Nanobody design against a HEAT repeat protein from Sphaerimonospora

The nanobody covers a mostly helical surface of this Sphaerimonospora HEAT repeat protein, where acidic side chains lie beside exposed hydrophobic ones. Every structure and outcome described here is computed, and none is measured.

Target sequence: MAIQKGIGLVAELAEHAGEVNIRGSCIELLGDAGEAEEVIRRFSIRLASENDPSVRADLAAAMAAAAIRVEESAERTAELCADLLADESAAVRFRVARVLLRARPTGVDLEHAESVLDTAYSEVRRTGGFRDEYA

Starting nanobody: QVQLVESGGGLVRPGGSLRLSCAASGSISIIFSAGWYRQAPGKQRELVARISSSSGTEYADSVKGRFTISRDNAKNAVYLQMNSLKPEDTAVYYCNALDLLTGLNLYWGQGTQVTVSS

Structure prediction before any mutation:
Amino acid sequence: MAIQKGIGLVAELAEHAGEVNIRGSCIELLGDAGEAEEVIRRFSIRLASENDPSVRADLAAAMAAAAIRVEESAERTAELCADLLADESAAVRFRVARVLLRARPTGVDLEHAESVLDTAYSEVRRTGGFRDEYA
Amino acid sequence: QVQLVESGGGLVRPGGSLRLSCAASGSISIIFSAGWYRQAPGKQRELVARISSSSGTEYADSVKGRFTISRDNAKNAVYLQMNSLKPEDTAVYYCNALDLLTGLNLYWGQGTQVTVSS
């Protein structure tokens, strides 16, 4: 009961908090602990219309983390992560690669994720879009 | 139900061109992301091209510069333009897509044969 009430509040803050860092932290918590299919559904819709690179990166990382938790859908997870690793935004590519390298799920090309991480990290630092250290 | 249907395969001579199409049928769907894969006899299925939810594209090294993936959101369709075809491109080509309306369910098409031969 307390965990469910807390997750409901986190979902409200992930969507509506005025502070970007608060929204980002709530998004990350939902990726790790929220109901996985609901996280994937809600955040894919938000990602489709989100233009802020740091919020896009938060959403994508949470989607990847949630998808990994759905073990019976490993092929879907591989395809989703491959999509996010090819995102136009280096911030998105970096954050998703990091989730994959931490979790090391089966069925995902981790060597590719390492290559993407290195390339995206360099690009993010050059463009100033790196926010991950503050979440 | 979402069902992906490939078309445009066939027999073509080396150096020729084909355009593959992948369209959702049945229920209305919104493609989040899509890809083309191919599988030659005795080989594992491999990625050919992907078009991401952010319009980013990815190509296998063996097709880069010769193949182009694109999408038409109004028609909910994905295309693969294949130019300068080589015998090594002979395979069954499959499209797949993550569907936004079903919470990113993954769907595969049935495949279409591409044969590049003299």

Residues are numbered sequentially along each chain, without an antibody numbering scheme. In the starting model, the binder's CDR3 lies across target Ile40, Ser44, Arg76 and Leu80. CDR2 reaches target Asp83 and the loop beyond it, while framework residues meet target Glu75 and Glu79. Each step makes substitutions in the binder and is compared with the parent sequence, the best design up to that point.

Step 1, Ser52Asn + Leu104Asn, ranks far lower than the starting design. In the parent, binder Ser52 rests against target Asp83, and Leu104 against target Ile40, Ser44 and Leu80. The variant has no reliable pose. A polar amide probably suits the hydrophobic patch poorly, though either substitution could be responsible.

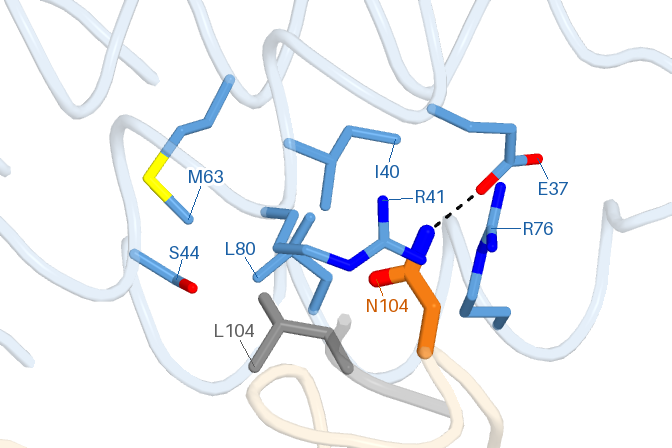
Leu104Asn near target Ile40, Ser44 and Leu80, with the old side chain gray, the new one orange and target residues blue. Each close-up shows one of several predicted models, with close polar atoms joined by dashes; the text goes by what most predictions agree on, which may be fewer bonds.

Step 2, Ser55Gly + Leu101Ala, ranks higher and becomes the parent sequence. Binder position 55 only grazes target Glu88 before and after, and position 101 has no lasting contact in either form. The contacts do not explain the gain.

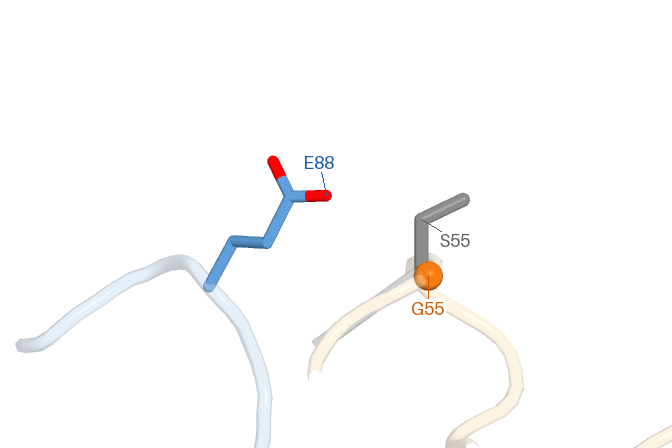
Ser55Gly beside target Glu88.

With Ser33Ala + Leu100Ile + Leu106Ile, step 3 ranks far lower. The parent's Ser33 touches target Asp83, its Leu100 lies on target Ser44 and Ile45, and its Leu106 on target Glu75, Arg76 and Glu79. The variant cannot be placed with confidence. Isoleucine branches closer to the backbone than leucine, so it may fit differently despite being equally large.

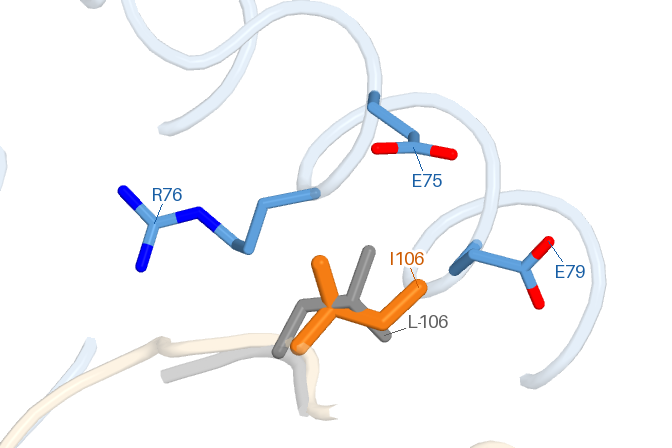
Leu106Ile laid onto the parent's pose, with target Glu75, Arg76 and Glu79.

Step 4, Phe32Tyr + Ser52Gly + Leu104Glu, also ranks far lower. Binder residue 32 shifts from target Ser44 and Leu47 to Leu80 and Asp83, hydrogen bonding to the aspartate, while Gly52 only brushes Asp83. Binder Glu104 keeps a backbone hydrogen bond to target Arg76, but gives up the leucine's packing and sits near the like charge of target Glu37, a plausible penalty. The binder also loses Ser54's hold on target Glu88 and Leu100's on target Ile45.

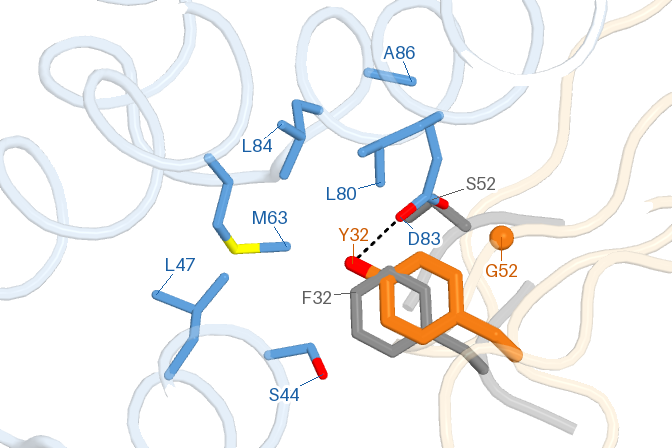
Phe32Tyr and Ser52Gly with target Ser44, Leu47, Leu80, Asp83 and Ala86.

Ser53Gly + Ser54Ile + Leu98Gly, in step 5, ranks far below the parent. Binder Ser53 had hydrogen bonded to target Asp83 through both backbone and side chain, Ser54 to target Asp87 and the Glu88 backbone, and Leu98 had covered target Glu79 and Leu80. No dependable pose emerges, perhaps because both hydroxyls and the leucine's bulk disappear together.

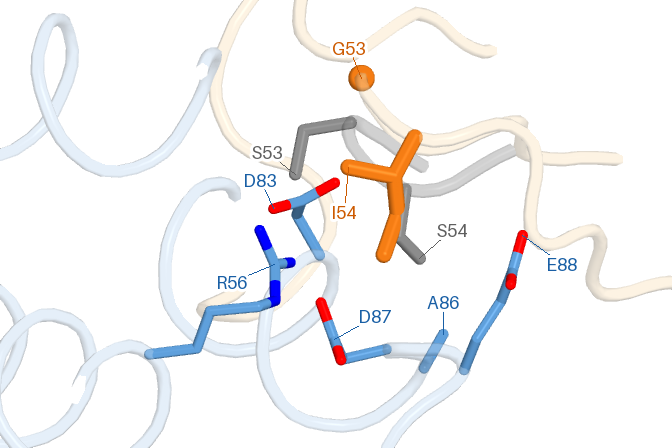
Ser53Gly and Ser54Ile laid onto the parent's pose, near target Asp83, Asp87 and Glu88.

Step 6 makes Ser53Lys + Ser54Glu + Leu98Val and ranks far lower. The same parent contacts are at stake, and the pose is again uncertain. Lysine might seem a match for target Asp83, but its long chain is unlikely to reproduce serine's close hydrogen bonding. The glutamate would add negative charge beside an acidic loop, and valine has less reach than leucine.

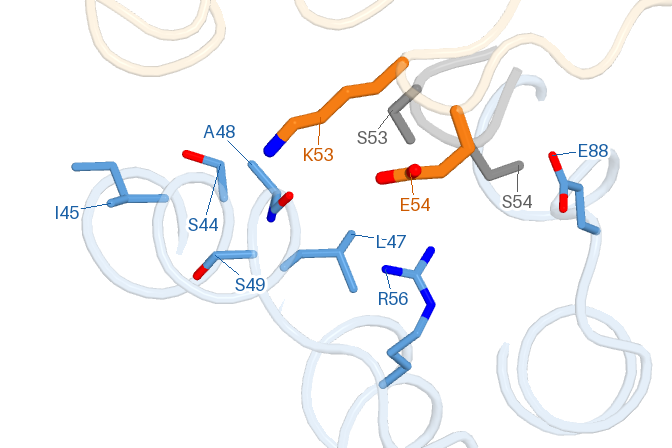
Ser53Lys and Ser54Glu laid onto the parent's pose, with target Leu47, Arg56 and Glu88 among the residues drawn.

For step 7, Ser52Leu + Leu98Ile + Leu106Ile, the ranking is far lower. Binder Ser52 had only skimmed target Asp83 and Ala86, while both leucines lay along the target helix carrying Glu79. The variant finds no convincing placement. Crowding at position 52 or altered branching at the leucine sites could account for this.

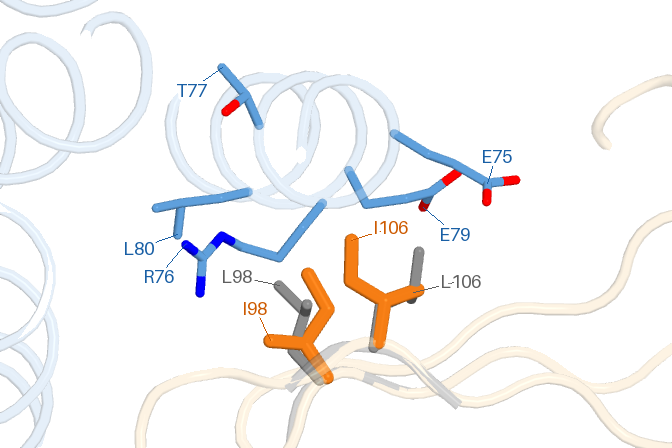
Leu98Ile and Leu106Ile laid onto the parent's pose, along target Glu75, Arg76, Glu79 and Leu80.

Step 8, Ile30Lys + Gly56Ile + Leu104Phe, ranks higher and is carried forward. Binder Phe104 retains target Ile40, Leu80 and the backbone bond to Arg76. It leaves Ser44, but now packs against Glu37, Ala67, Val70 and Arg76, and adds a backbone bond to Glu37. Binder Ile56 settles on target Ala86, which glycine hardly reached, and position 30 stays clear of the target. Elsewhere, binder Phe32 gains target Asp83, Leu100 trades target Ile45 for Ile40, and Ser54 lets go of target Glu88. Fuller hydrophobic packing is the likely benefit, though no single substitution can be credited.

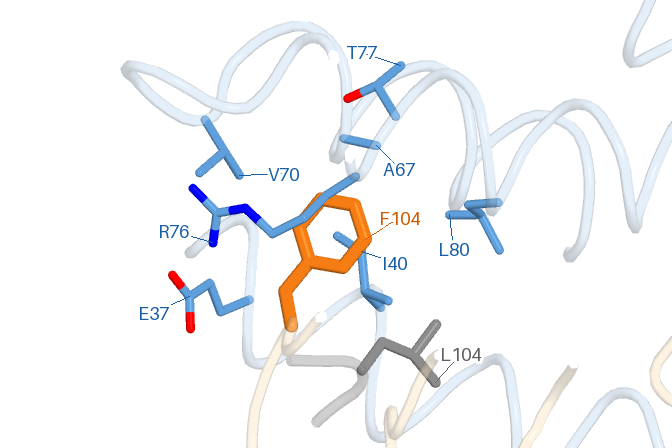
Leu104Phe with the old binder laid onto the new pose, among target Glu37, Ile40, Ala67, Val70, Arg76 and Leu80.

Leu98Asp + Leu100Pro + Phe104Leu leaves step 9 ranking far lower, without a trustworthy pose. Aspartate puts a charge where binder Leu98 covered target Leu80, proline constrains the loop where Leu100 met target Ile40 and Ser44, and the phenylalanine's broad contact is undone. Leu104 was compatible with the earlier poses, so the other substitutions probably contribute.

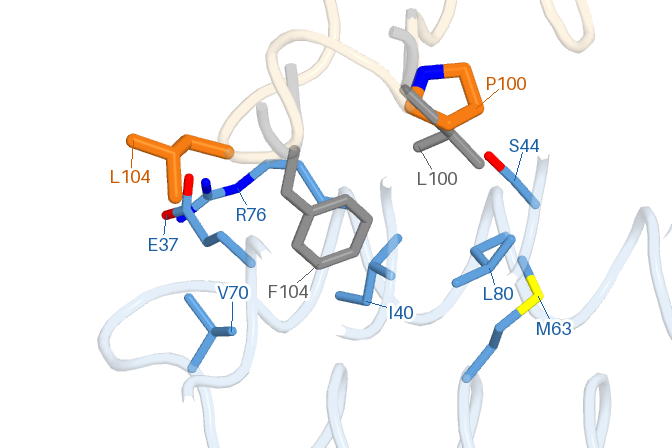
Phe104Leu and Leu100Pro laid onto the parent's pose, with target Ile40, Ser44, Val70 and Leu80.

Step 10, Ser33Gly + Glu58Asp, ranks about level with the parent, which is retained. Binder position 33 loosens its contact with target Asp83, position 58 loses a faint one with target His112, and Leu98 regains target Glu79. Neither replaced side chain appears essential.

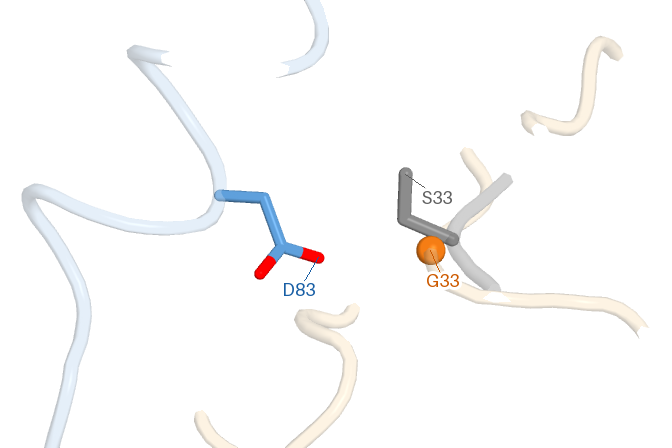
Ser33Gly next to target Asp83.

In step 11, Ser52Tyr + Ser53Gly + Leu100Phe ranks far lower and yields no reliable pose. Binder Ser52's light touch on target Asp83 gives way to a large ring, and the Ser53 hydroxyl that bonded to that aspartate is removed. Another ring replaces binder Leu100 over target Ile40 and Ser44. Crowding and the missing hydrogen bond are both possible causes.

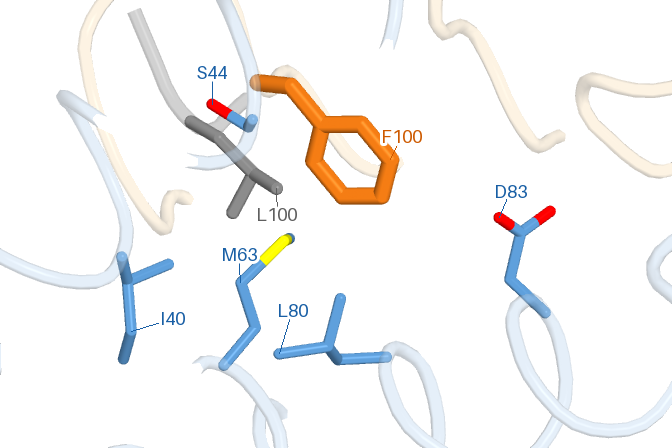
Leu100Phe with target Ile40, Ser44, Met63, Leu80 and Asp83.

Step 12, Ser53Glu + Glu58Asp + Leu100Gly, ranks far lower, and the binder adopts a different pose. Binder residue 53 leaves target Asp83 and ends up near the like charge of target Glu114. Gly100 has none of the leucine's packing on target Ile40 and Ser44, and Asp58 makes no lasting contact. Since Glu58Asp was tolerated in step 10, the other two are likelier causes.

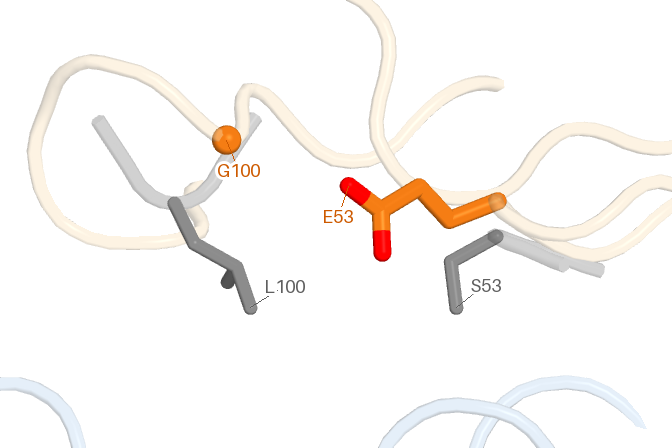
Leu100Gly and Ser53Glu with the old binder laid onto the new pose, where no target residue is close enough to draw.

Ser33Trp + Ser53Ala + Leu100Val, step 13, ranks far lower and also relocates the binder. Its Trp33 leaves target Asp83 for Phe94, Leu117, Asp118, Tyr121 and Tyr134. Its Ala53 backbone bonds to target Asp118, and its Val100 meets target Leu101, Arg104 and Glu114 instead of Ile40 and Ser44. These new contacts apparently do not make up for the original site.

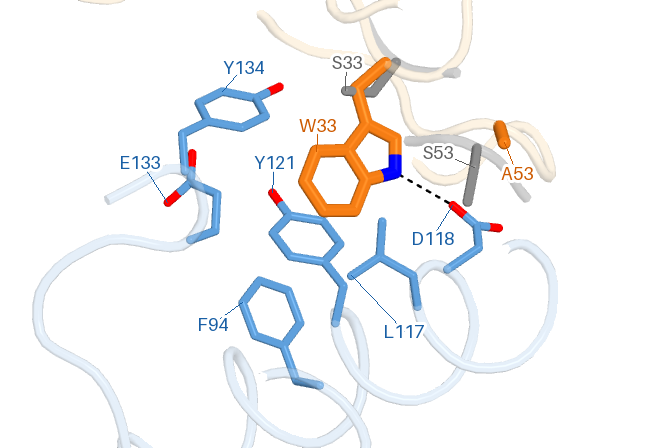
Ser33Trp and Ser53Ala with the old binder laid onto the new pose, near target Phe94, Asp118, Tyr121 and Tyr134.

Step 14, Ser33Gly + Gly55Asn + Thr102Asn, ranks higher and supplies the new parent sequence. Binder Gly33 only grazes target Asp83, and positions 55 and 102 have no stable contact before or after. However, binder Phe32 gains target Leu47, Met63 and Leu84, while Phe104 loses its backbone bond to target Glu37. Better seating of Phe32 may explain the gain. Ser33Gly did not bring this about in step 10, so it seems insufficient by itself.

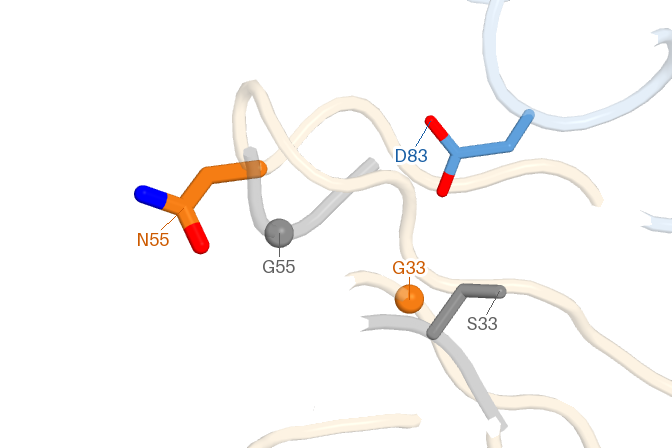
Ser33Gly and Gly55Asn with target Asp83.

Step 15 combines Ile56Tyr + Phe104Ala + Leu106Ile and ranks far lower. Of the phenylalanine's packing partners, binder Ala104 keeps only target Arg76. Binder Ile106 loses that arginine, Tyr56 retains target Ala86 and Glu88 but loses Asp87, and Ser54 drops its bond to the target Ala86 backbone. Uncovering the hydrophobic patch is probably the main cost.

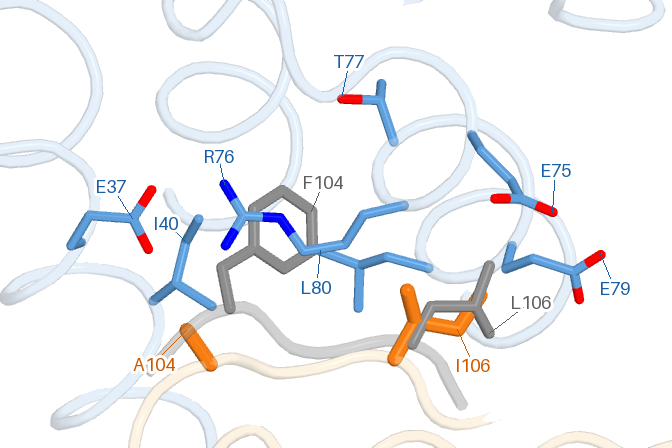
Phe104Ala and Leu106Ile with target Ile40, Glu75, Arg76, Glu79 and Leu80.

With Arg50His + Ser53Asn + Phe104Trp, step 16 ranks far lower, and its pose is unresolved. Binder Arg50 had formed a salt bridge with target Glu79 and packed on Ala82, which a shorter, mostly neutral histidine is unlikely to match. Asparagine may disturb binder Ser53's bonds to target Asp83, and tryptophan needs more room than Phe104 on the patch around target Ile40.

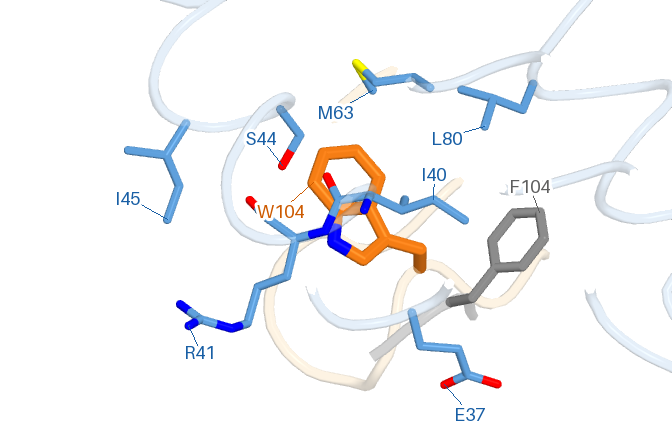
Phe104Trp laid onto the parent's pose, with target Glu37, Ile40, Met63 and Leu80.

Step 17, Asn96Tyr + Phe104Trp, ranks lower, so the parent stays. Binder Tyr96 preserves the hydrogen bond to target Glu79 and adds packing there. Trp104 keeps most of the phenylalanine's contacts, exchanging target Glu37 for Thr77. The contacts give no clear reason for the decline. Tryptophan can evidently be accommodated, which suggests that the other substitutions mattered in step 16.

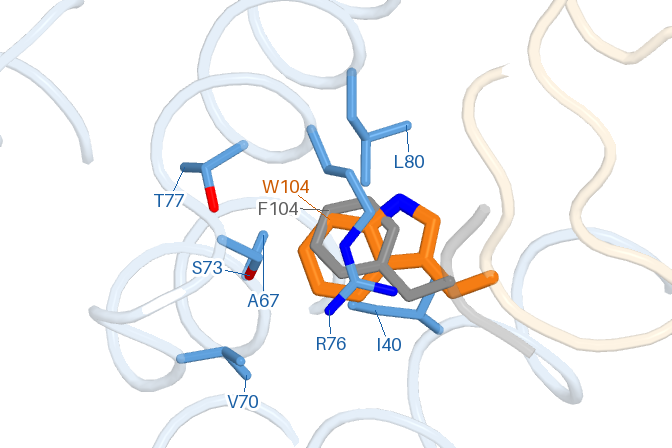
Phe104Trp among target Ile40, Ala67, Val70, Arg76, Thr77 and Leu80.

The best design comes from step 14. It ranks far higher than the start, has a confidently predicted interface, and carries Ile30Lys + Ser33Gly + Ser55Asn + Gly56Ile + Leu101Ala + Thr102Asn + Leu104Phe.

Final nanobody: QVQLVESGGGLVRPGGSLRLSCAASGSISKIFGAGWYRQAPGKQRELVARISSSNITEYADSVKGRFTISRDNAKNAVYLQMNSLKPEDTAVYYCNALDLANGFNLYWGQGTQVTVSS

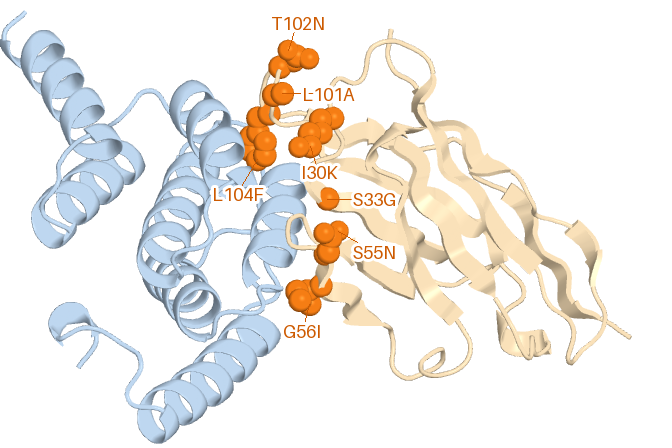
The final complex, with the target pale blue, the binder pale orange and side chains that differ from the start as orange spheres.

The predictions favor a binder that covers this target's hydrophobic patches and offers polar partners to its acids. Binder Phe104 suits the patch of target Ile40, Ala67, Val70 and Leu80, and Phe32 the one around target Leu47, Met63 and Leu84. Leucines are favored at binder positions 98, 100 and 106, with isoleucine at 56 against target Ala86. Small serines at binder positions 52 to 54 hydrogen bond to target Asp83 and the Ala86 backbone. Binder Arg50, Tyr37 and Asn96 engage target Glu79, and Trp108 engages target Glu75.

The predictions disfavor replacing binder Ser52, Ser53 or the contacting CDR3 leucines at 98, 100 and 106, even with isoleucine. They also disfavor a tiny, polar or acidic residue at 104, and new negative charge facing the target's acids. Because substitutions always come in groups, these are patterns across variants rather than isolated effects.